A tyrosine on a helix, flanked by methionine and arginine, is the most distinctive residue of this site on ribosomal-protein-alanine N-acetyltransferase from Cohaesibacter. The binder is a nanobody. All structures and effects on binding here are a model's predictions, plausible but unmeasured.

Target: MIFPHKTTSLVTNATFEDISVLTAIHRRSFERGWSASEFQSLLGDKLVNCLVLRRSGFRIKDQIIGFVLTRSVLDESEVLTIAMDPDFRKTGGGRHLMTDLMRKLYGDRVAKLFLEVDVSNKPALSLYQNLGFEKVGERKGYYHSDTGNPSLALIMQVELTATPRQHGNQAGGKEA

Starting nanobody: EVQLVESGGGLVQAGGSLRLSCVASGITISGDILAWYRQPPGNERDWVATIFFERTSYADSVKGRFTVSRDNAKNTLYLQMNSLEPEDTATYYCWDITNDIWGQGTLVTVSS

In silico complex, binder last:
Amino acid sequence: MIFPHKTTSLVTNATFEDISVLTAIHRRSFERGWSASEFQSLLGDKLVNCLVLRRSGFRIKDQIIGFVLTRSVLDESEVLTIAMDPDFRKTGGGRHLMTDLMRKLYGDRVAKLFLEVDVSNKPALSLYQNLGFEKVGERKGYYHSDTGNPSLALIMQVELTATPRQHGNQAGGKEA
Amino acid sequence: EVQLVESGGGLVQAGGSLRLSCVASGITISGDILAWYRQPPGNERDWVATIFFERTSYADSVKGRFTVSRDNAKNTLYLQMNSLEPEDTATYYCWDITNDIWGQGTLVTVSS
Repeated sequence: MIFPHKTTSLVTNATFEDISVLTAIHRRSFERGWSASEFQSLLGDKLVNCLVLRRSGFRIKDQIIGFVLTRSVLDESEVLTIAMDPDFRKTGGGRHLMTDLMRKLYGDRVAKLFLEVDVSNKPALSLYQNLGFEKVGERKGYYHSDTGNPSLALIMQVELTATPRQHGNQAGGKEA
Repeated sequence: EVQLVESGGGLVQAGGSLRLSCVASGITISGDILAWYRQPPGNERDWVATIFFERTSYADSVKGRFTVSRDNAKNTLYLQMNSLEPEDTATYYCWDITNDIWGQGTLVTVSS
């Protein structure tokens, strides 16, 4: 018999009731965390979607441990932020959030998803590569870190394409 | 019981081809983000390819030589490997990234 205290994880849409938890996670994850009023503004924006990772199990009732915020305009989406509770990092939560996000965006007929990631964040870079993201640019830094080192972010993109219209590339697309 | 089982590995001469299969049971892999990884002898696992619906991505070292595909009716992921080089020698693993499930691997040995 396996342990009765197995936990389960589920990705759901955020609600306004979640803002205090989102704020707390974000402040613990970044040097400059966003405020509750910023989250309220974002969740009220019709172009913004927020997915939360909820954990449940033995003596754990509906605990939010991470989230991802996106803004979608037409057929493109941008990750505005993604954060895991520091106590739950390296548990696969970032992977779970991103895979569910990509599935949702595919169903919404979003063609492209892009994000920025610090080059020093090797685990995130590895995850995004595994998910099919490719580098499409850089934002070269200026000195903003506490260490005084210049920051460098990669701009990465994945194509999701939900509905190819025709074989135009195959039939008429003899382009080099 | 949920498992991924790779097959199709073996010994092949440089320039040859192999097709690897990864059969899933206990889950349906349609709609999942699926990948191939490889582990050369004595080295870390390296990403090879990813597939999500009709979109594929490849590591630079295999672009143009390898093709990932899937057959949802057979619940199977494939890796077609052409123009094999000795540097492609590795144990090849399939990974259902969505569910975080790994296969046990199939050995590919490319002789010069």

Numbering runs sequentially along each chain, without an antibody scheme, and residues belong to the binder unless marked as the target's. Initially, CDR1 meets target T99, M102 and L131, CDR2 reaches target Y106 and E159, and CDR3 lies against target R95 and N130. Each design is made from the best so far, called the parent.

Problem. How does the starting design fare with S30Y in CDR1 and T50Y in CDR2?

Solution. Predicted binding is improved, and both substitutions are kept. T50 hydrogen-bonds to the backbone of target N130, whereas the longer Y50, in a shifted pose, bonds to that of target L131 and rests on target L131 and G132. Y30 grazes target R103, where S30 has no steady partner. The added aromatic surface may help, but neither substitution is tested alone.

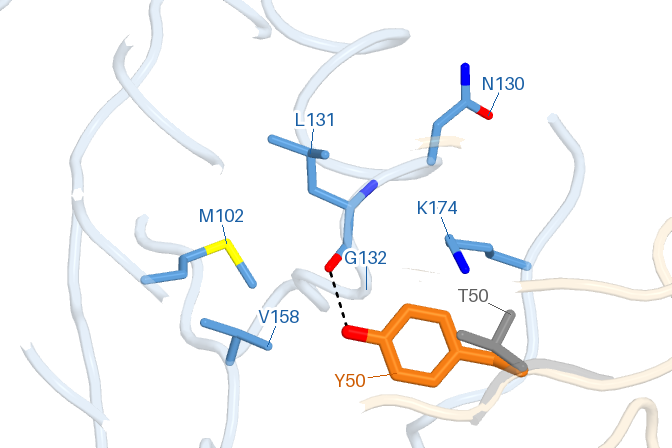
T50Y near target N130, L131 and G132, with the old side chain gray, the new one orange and target residues blue. The close-ups each come from a single predicted structure, whose polar contacts are dashed; the text follows the consensus of the predictions, so the two can differ.

Problem. What follows from G31Y in CDR1 with Y50T and S57K in CDR2?

Solution. The design ranks far lower. Y31 leans on target R103 in place of glycine's backbone hydrogen bond, and K57 trades serine's contact with target G172 for a salt bridge to target E134. T50 returns to target N130 as the pose shifts. Losing the Y50 contacts may outweigh the gains in this setting.

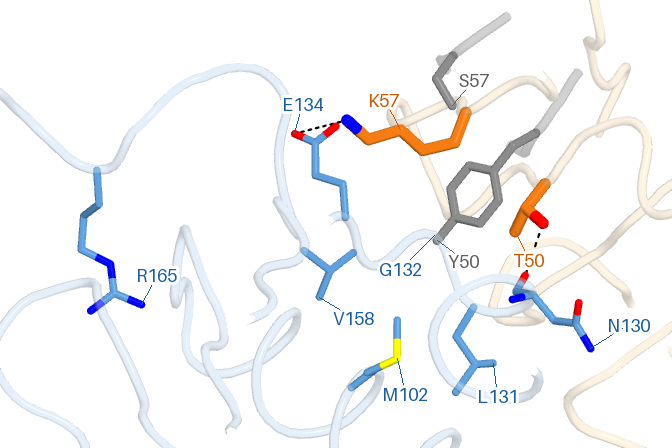
Y50T and S57K with target N130, L131, G132 and E134.

Problem. Where do Y50F and F52I in CDR2, plus T98S in CDR3, leave the design?

Solution. It comes out behind in the prediction. Lacking a hydroxyl, F50 loses the bond to the backbone of target L131. F52 nestles against target M102, Y106 and L160, while I52 only brushes target L131 and G132. S98 keeps the backbone bond to target R95 but leaves target T99. Any of these losses could contribute.

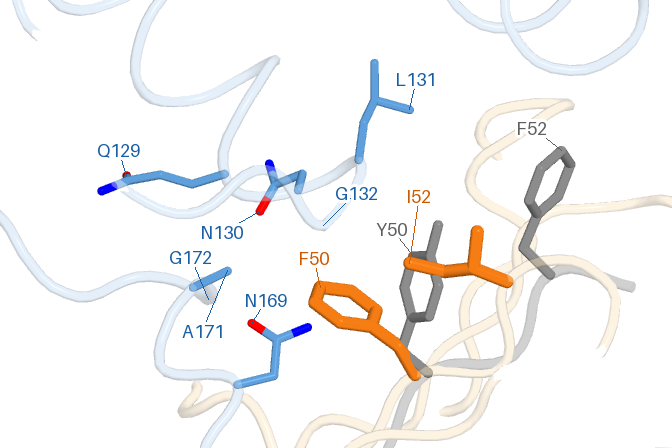
Y50F and F52I beside target N130, L131 and G132.

Problem. What happens when G31Y is paired with R55L in CDR2?

Solution. Predicted binding is reduced. Y31 again replaces a backbone bond to target R103 with packing. L55 touches target E159 and T161 but gives up arginine's bond to the backbone of target E159. The new packing may not repay the lost bonds.

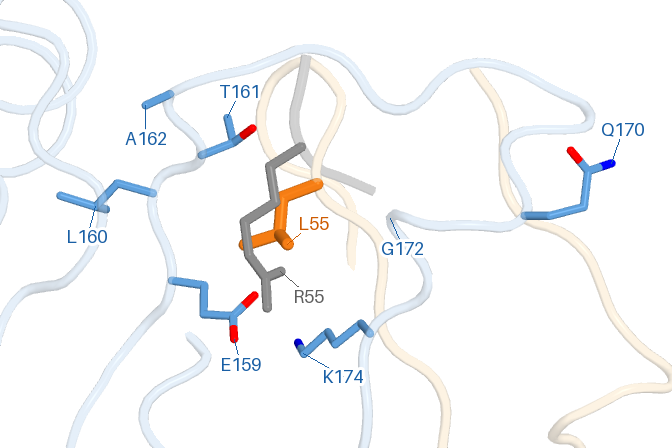
R55L alongside target E159, L160, T161 and A162.

Problem. How do G31Y, R55L and S57K perform together?

Solution. This design ranks higher and becomes the parent. K57 bonds to the backbone of target G132 and pairs its positive charge with target E134. Y31 rests on target R103, and in the shifted pose L55 lies along target E159 through A162 while E54 bonds to target T161 and A162. Only S57K separates this design from the previous one, so lysine makes the difference here, probably by reaching an acid that serine cannot. The same salt bridge is not enough in the earlier design with T50 and R55.

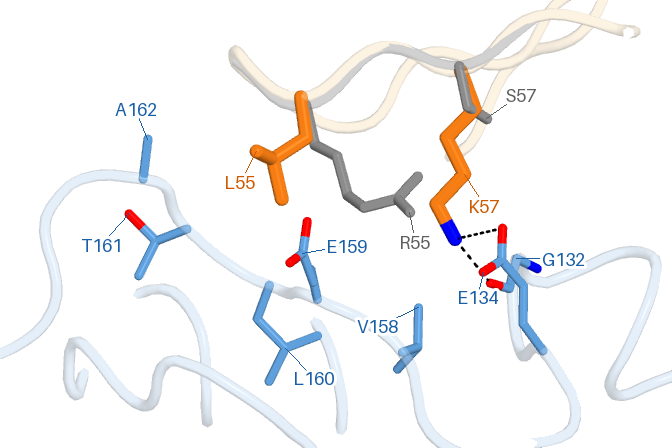
R55L and S57K with target G132, E134 and E159 through A162.

Problem. What is the effect of F53L in CDR2 and D100Q in CDR3?

Solution. The design is far inferior by the score. In the parent, F53 meets target Y106 and D100 lies against target R95. The new complex cannot be placed reliably, so contacts offer no explanation, though losing an aromatic partner for tyrosine or a negative charge near arginine could be costly.

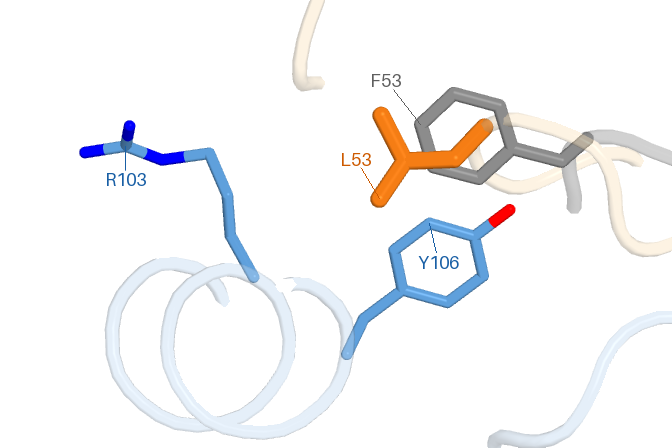
F53L near target R103 and Y106.

Problem. How does the prediction respond to Y30S with F52V?

Solution. Predicted binding is greatly reduced. Neither residue at position 30 has a steady contact. Where F52 sits against target M102, Y106 and L160, the smaller valine only skims the surface. F53 gains target M102 and R103, but Y50 loses its hold on target L131, suggesting that valine fits poorly with these neighbors.

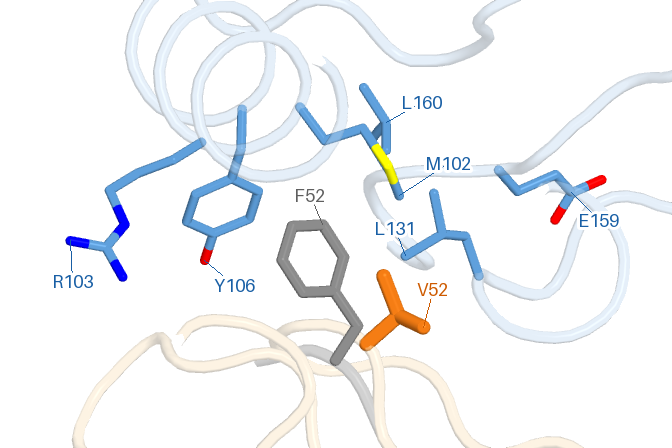
F52V among target M102, Y106, L131 and L160.

Problem. What if D32S in CDR1 joins Y30S and F52V?

Solution. This design also falls far behind the parent in the prediction. Positions 30 and 32 lack steady contacts before and after. V52 again makes only glancing contact and Y50 again loses target L131, so removing the aspartate apparently repairs little.

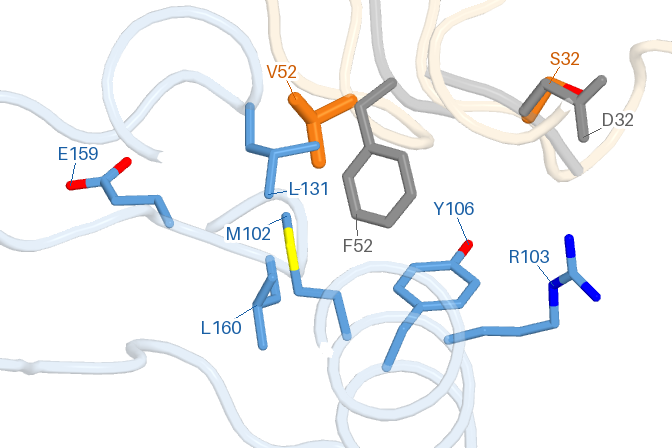
F52V and D32S with target M102, R103, Y106 and L131.

Problem. Where does Y31R rank when combined with W95F and T98V in CDR3?

Solution. It ranks far lower. R31 makes a backbone bond to target R103 but brings a like charge close to it, where tyrosine offers a neutral ring. The smaller F95 loses tryptophan's contact with target N130. V98 touches target T99 and R103 but lacks the backbone bond to target R95. Repulsion and lost contacts are both plausible causes.

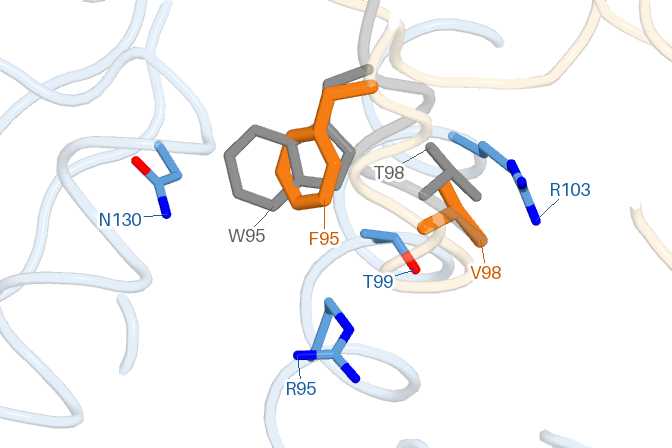
T98V and W95F near target R95, T99, R103 and N130.

Problem. What do D32S and F52V do when Y30 stays?

Solution. Predicted binding is again sharply reduced. V52 exchanges the ring's packing for faint contacts, the pose shifts, and Y50 leaves target L131 and G132 to bond with target N130. Y30S is therefore not needed for the drop, and the shared feature is V52 alongside Y50.

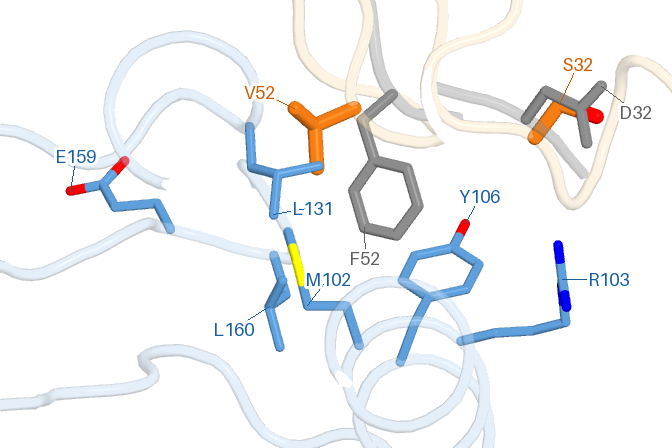
F52V and D32S beside target M102, Y106, L131 and L160.

Problem. What comes of one substitution in each CDR: I33L, L55A and I97L?

Solution. The result is far inferior by the score. In the parent, I33 touches target M102, I97 touches target N130, and L55 covers target E159 through A162. No dependable pose emerges to show the cause, although alanine offers much less surface and leucine branches differently from isoleucine.

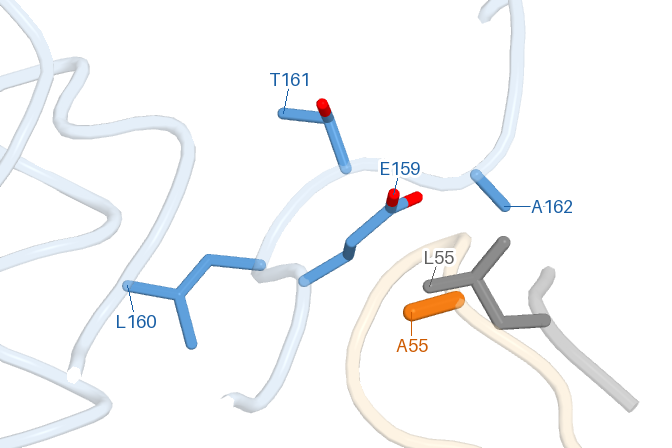
L55A with target E159, L160, T161 and A162.

Problem. How does L55G with W95Q compare with the parent?

Solution. It comes out far behind in the prediction. Glycine removes the side chain lying along target E159 through A162, and glutamine replaces the broad ring against target N130. The binder's placement is uncertain, so lost packing is only a likely explanation.

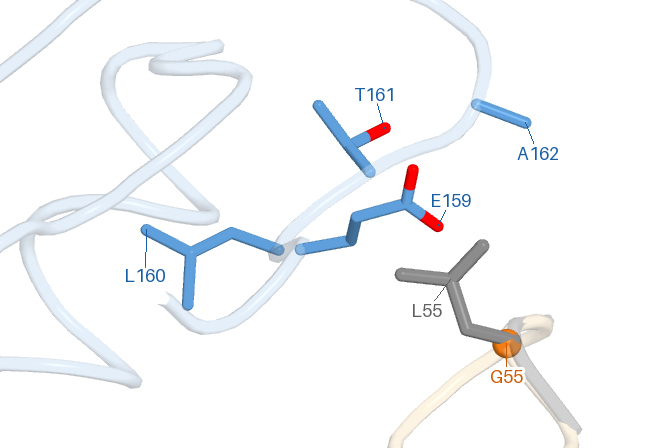
L55G, laid onto the parent's pose, near target E159 through A162.

Problem. What happens when Y50T and F52V are made together?

Solution. Predicted binding is improved, and this becomes the parent. T50 gives up tyrosine's contacts with target L131 and G132 and merely grazes target N130, while V52 lightly touches target M102, L160 and nearby residues. Meanwhile Y31 gains target Y106, and F53 gains target M102 and R103, covering ground held by F52.

F53 makes those gains in the lower-ranked V52 designs too, so they cannot be the whole explanation. Positions 50 and 52 appear coupled: shrinking both may let the neighboring rings settle, whereas shrinking only one leaves a mismatch.

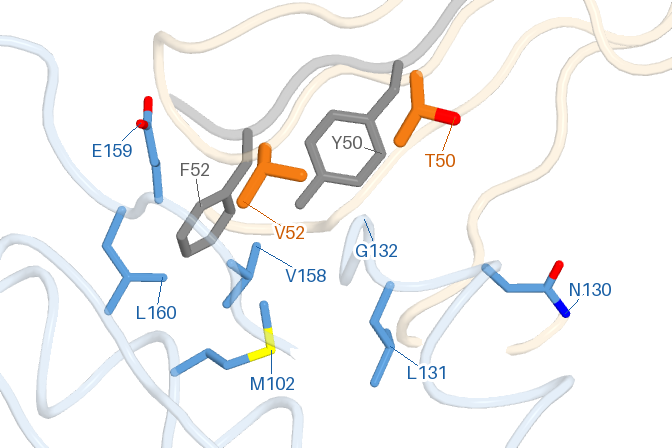
F52V and Y50T among target M102, N130, L131 and L160.

Problem. How does this parent respond to L55N, K57L and T98H?

Solution. The design ranks far lower. N55 trades leucine's broad packing for a bond to the backbone of target E159. L57 still touches target G132 but loses both the bond to its backbone and the salt bridge to target E134. H98 adds hydrogen bonds to target T99 and R103, which apparently do not compensate.

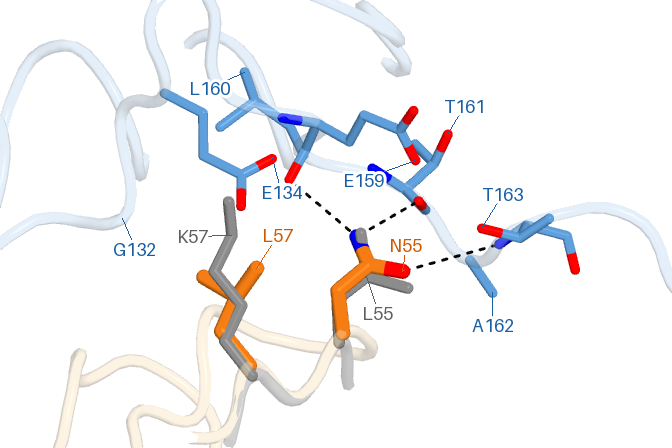
L55N and K57L with target G132, E134, E159 and T161.

Problem. What do the adjacent CDR2 substitutions E54W and L55Q produce?

Solution. The design is inferior by the score. W54, like glutamate, both touches and hydrogen-bonds to target Y106. Q55 keeps target E159 and bonds to the backbone of target T161, but no longer covers target L160 and A162. Reduced nonpolar packing may be responsible, though the tryptophan could also contribute.

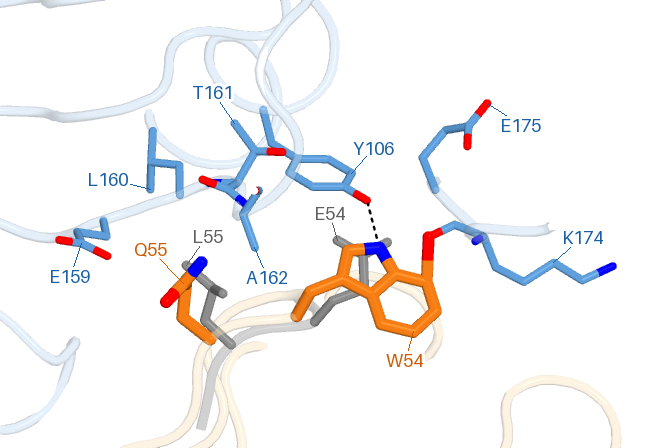
L55Q and E54W beside target Y106 and E159 through A162.

Problem. Where do Y31Q, E54W and W95T place the design?

Solution. They put it far behind in the prediction. The parent sets Y31 against target R103 and Y106, E54 against target Y106, and W95 against target N130. Removing the rings at 31 and 95 may weaken both patches, but the modelled complex is too uncertain to tell.

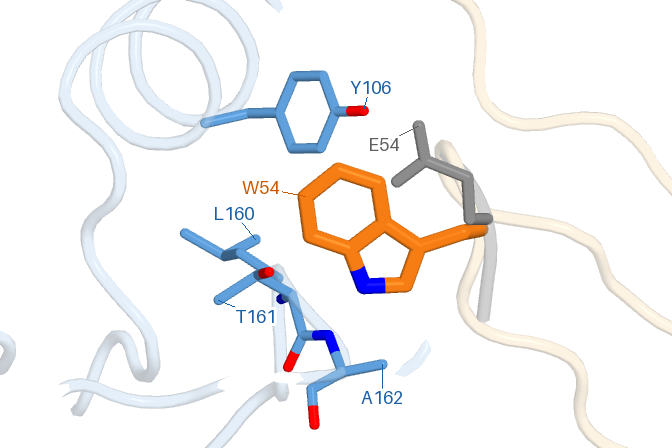
E54W, laid onto the parent's pose, near target Y106, L160 and T161.

Problem. What results from F53W with D100G?

Solution. Predicted binding is greatly reduced. F53 fits among target M102, R103, Y106 and L160, where tryptophan may be too bulky, and glycine cannot make the salt bridge that D100 forms with target R95. Without a reliable new pose, both explanations remain conjecture.

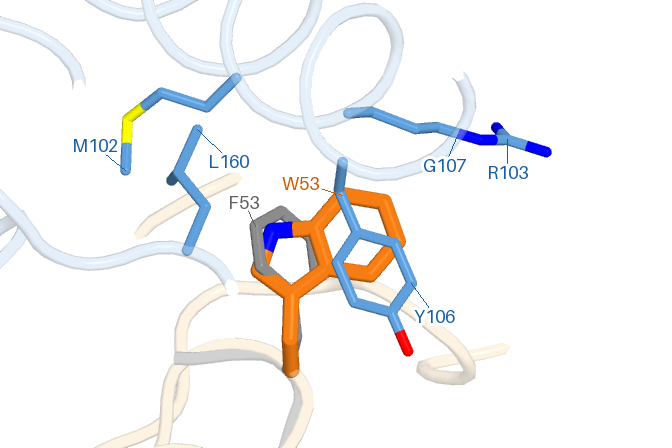
F53W among target M102, R103, Y106 and L160.

The best design overall comes from the pairing of Y50T with F52V. Relative to the start it carries S30Y, G31Y, F52V, R55L and S57K, with position 50 back at threonine. It ranks far higher than the starting nanobody, and its interface is predicted with confidence.

Final nanobody: EVQLVESGGGLVQAGGSLRLSCVASGITIYYDILAWYRQPPGNERDWVATIVFELTKYADSVKGRFTVSRDNAKNTLYLQMNSLEPEDTATYYCWDITNDIWGQGTLVTVSS

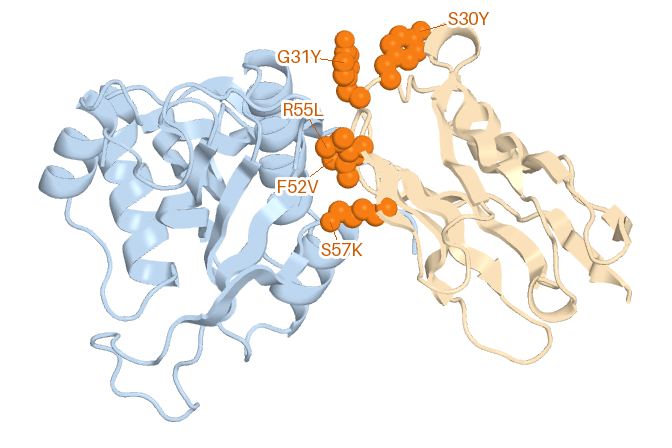
The final complex, with the target pale blue, the binder pale orange and side chains that differ from the start as orange spheres.

Against this target, the predictions favor aromatic rings at binder positions 31 and 53, lying on the helix that bears target R103 and Y106, with I33 against target M102 and E54 bonded to target Y106. They favor leucine at 55 along target E159 through A162, and complementary charges: K57 for target E134 and D100 for target R95. W95 and I97 cover target N130, while T98 meets target R95 and T99. Of these preferences, only the lysine's rests on an isolated gain.

The predictions also favor treating positions 50 and 52 as a pair, with small side chains at both ranking highest. Designs rank lower when they combine V52 with Y50, put a small or polar residue at 55, place a positive charge beside target R103, replace F53 or W95, or remove either salt bridge, even when new hydrogen bonds appear elsewhere.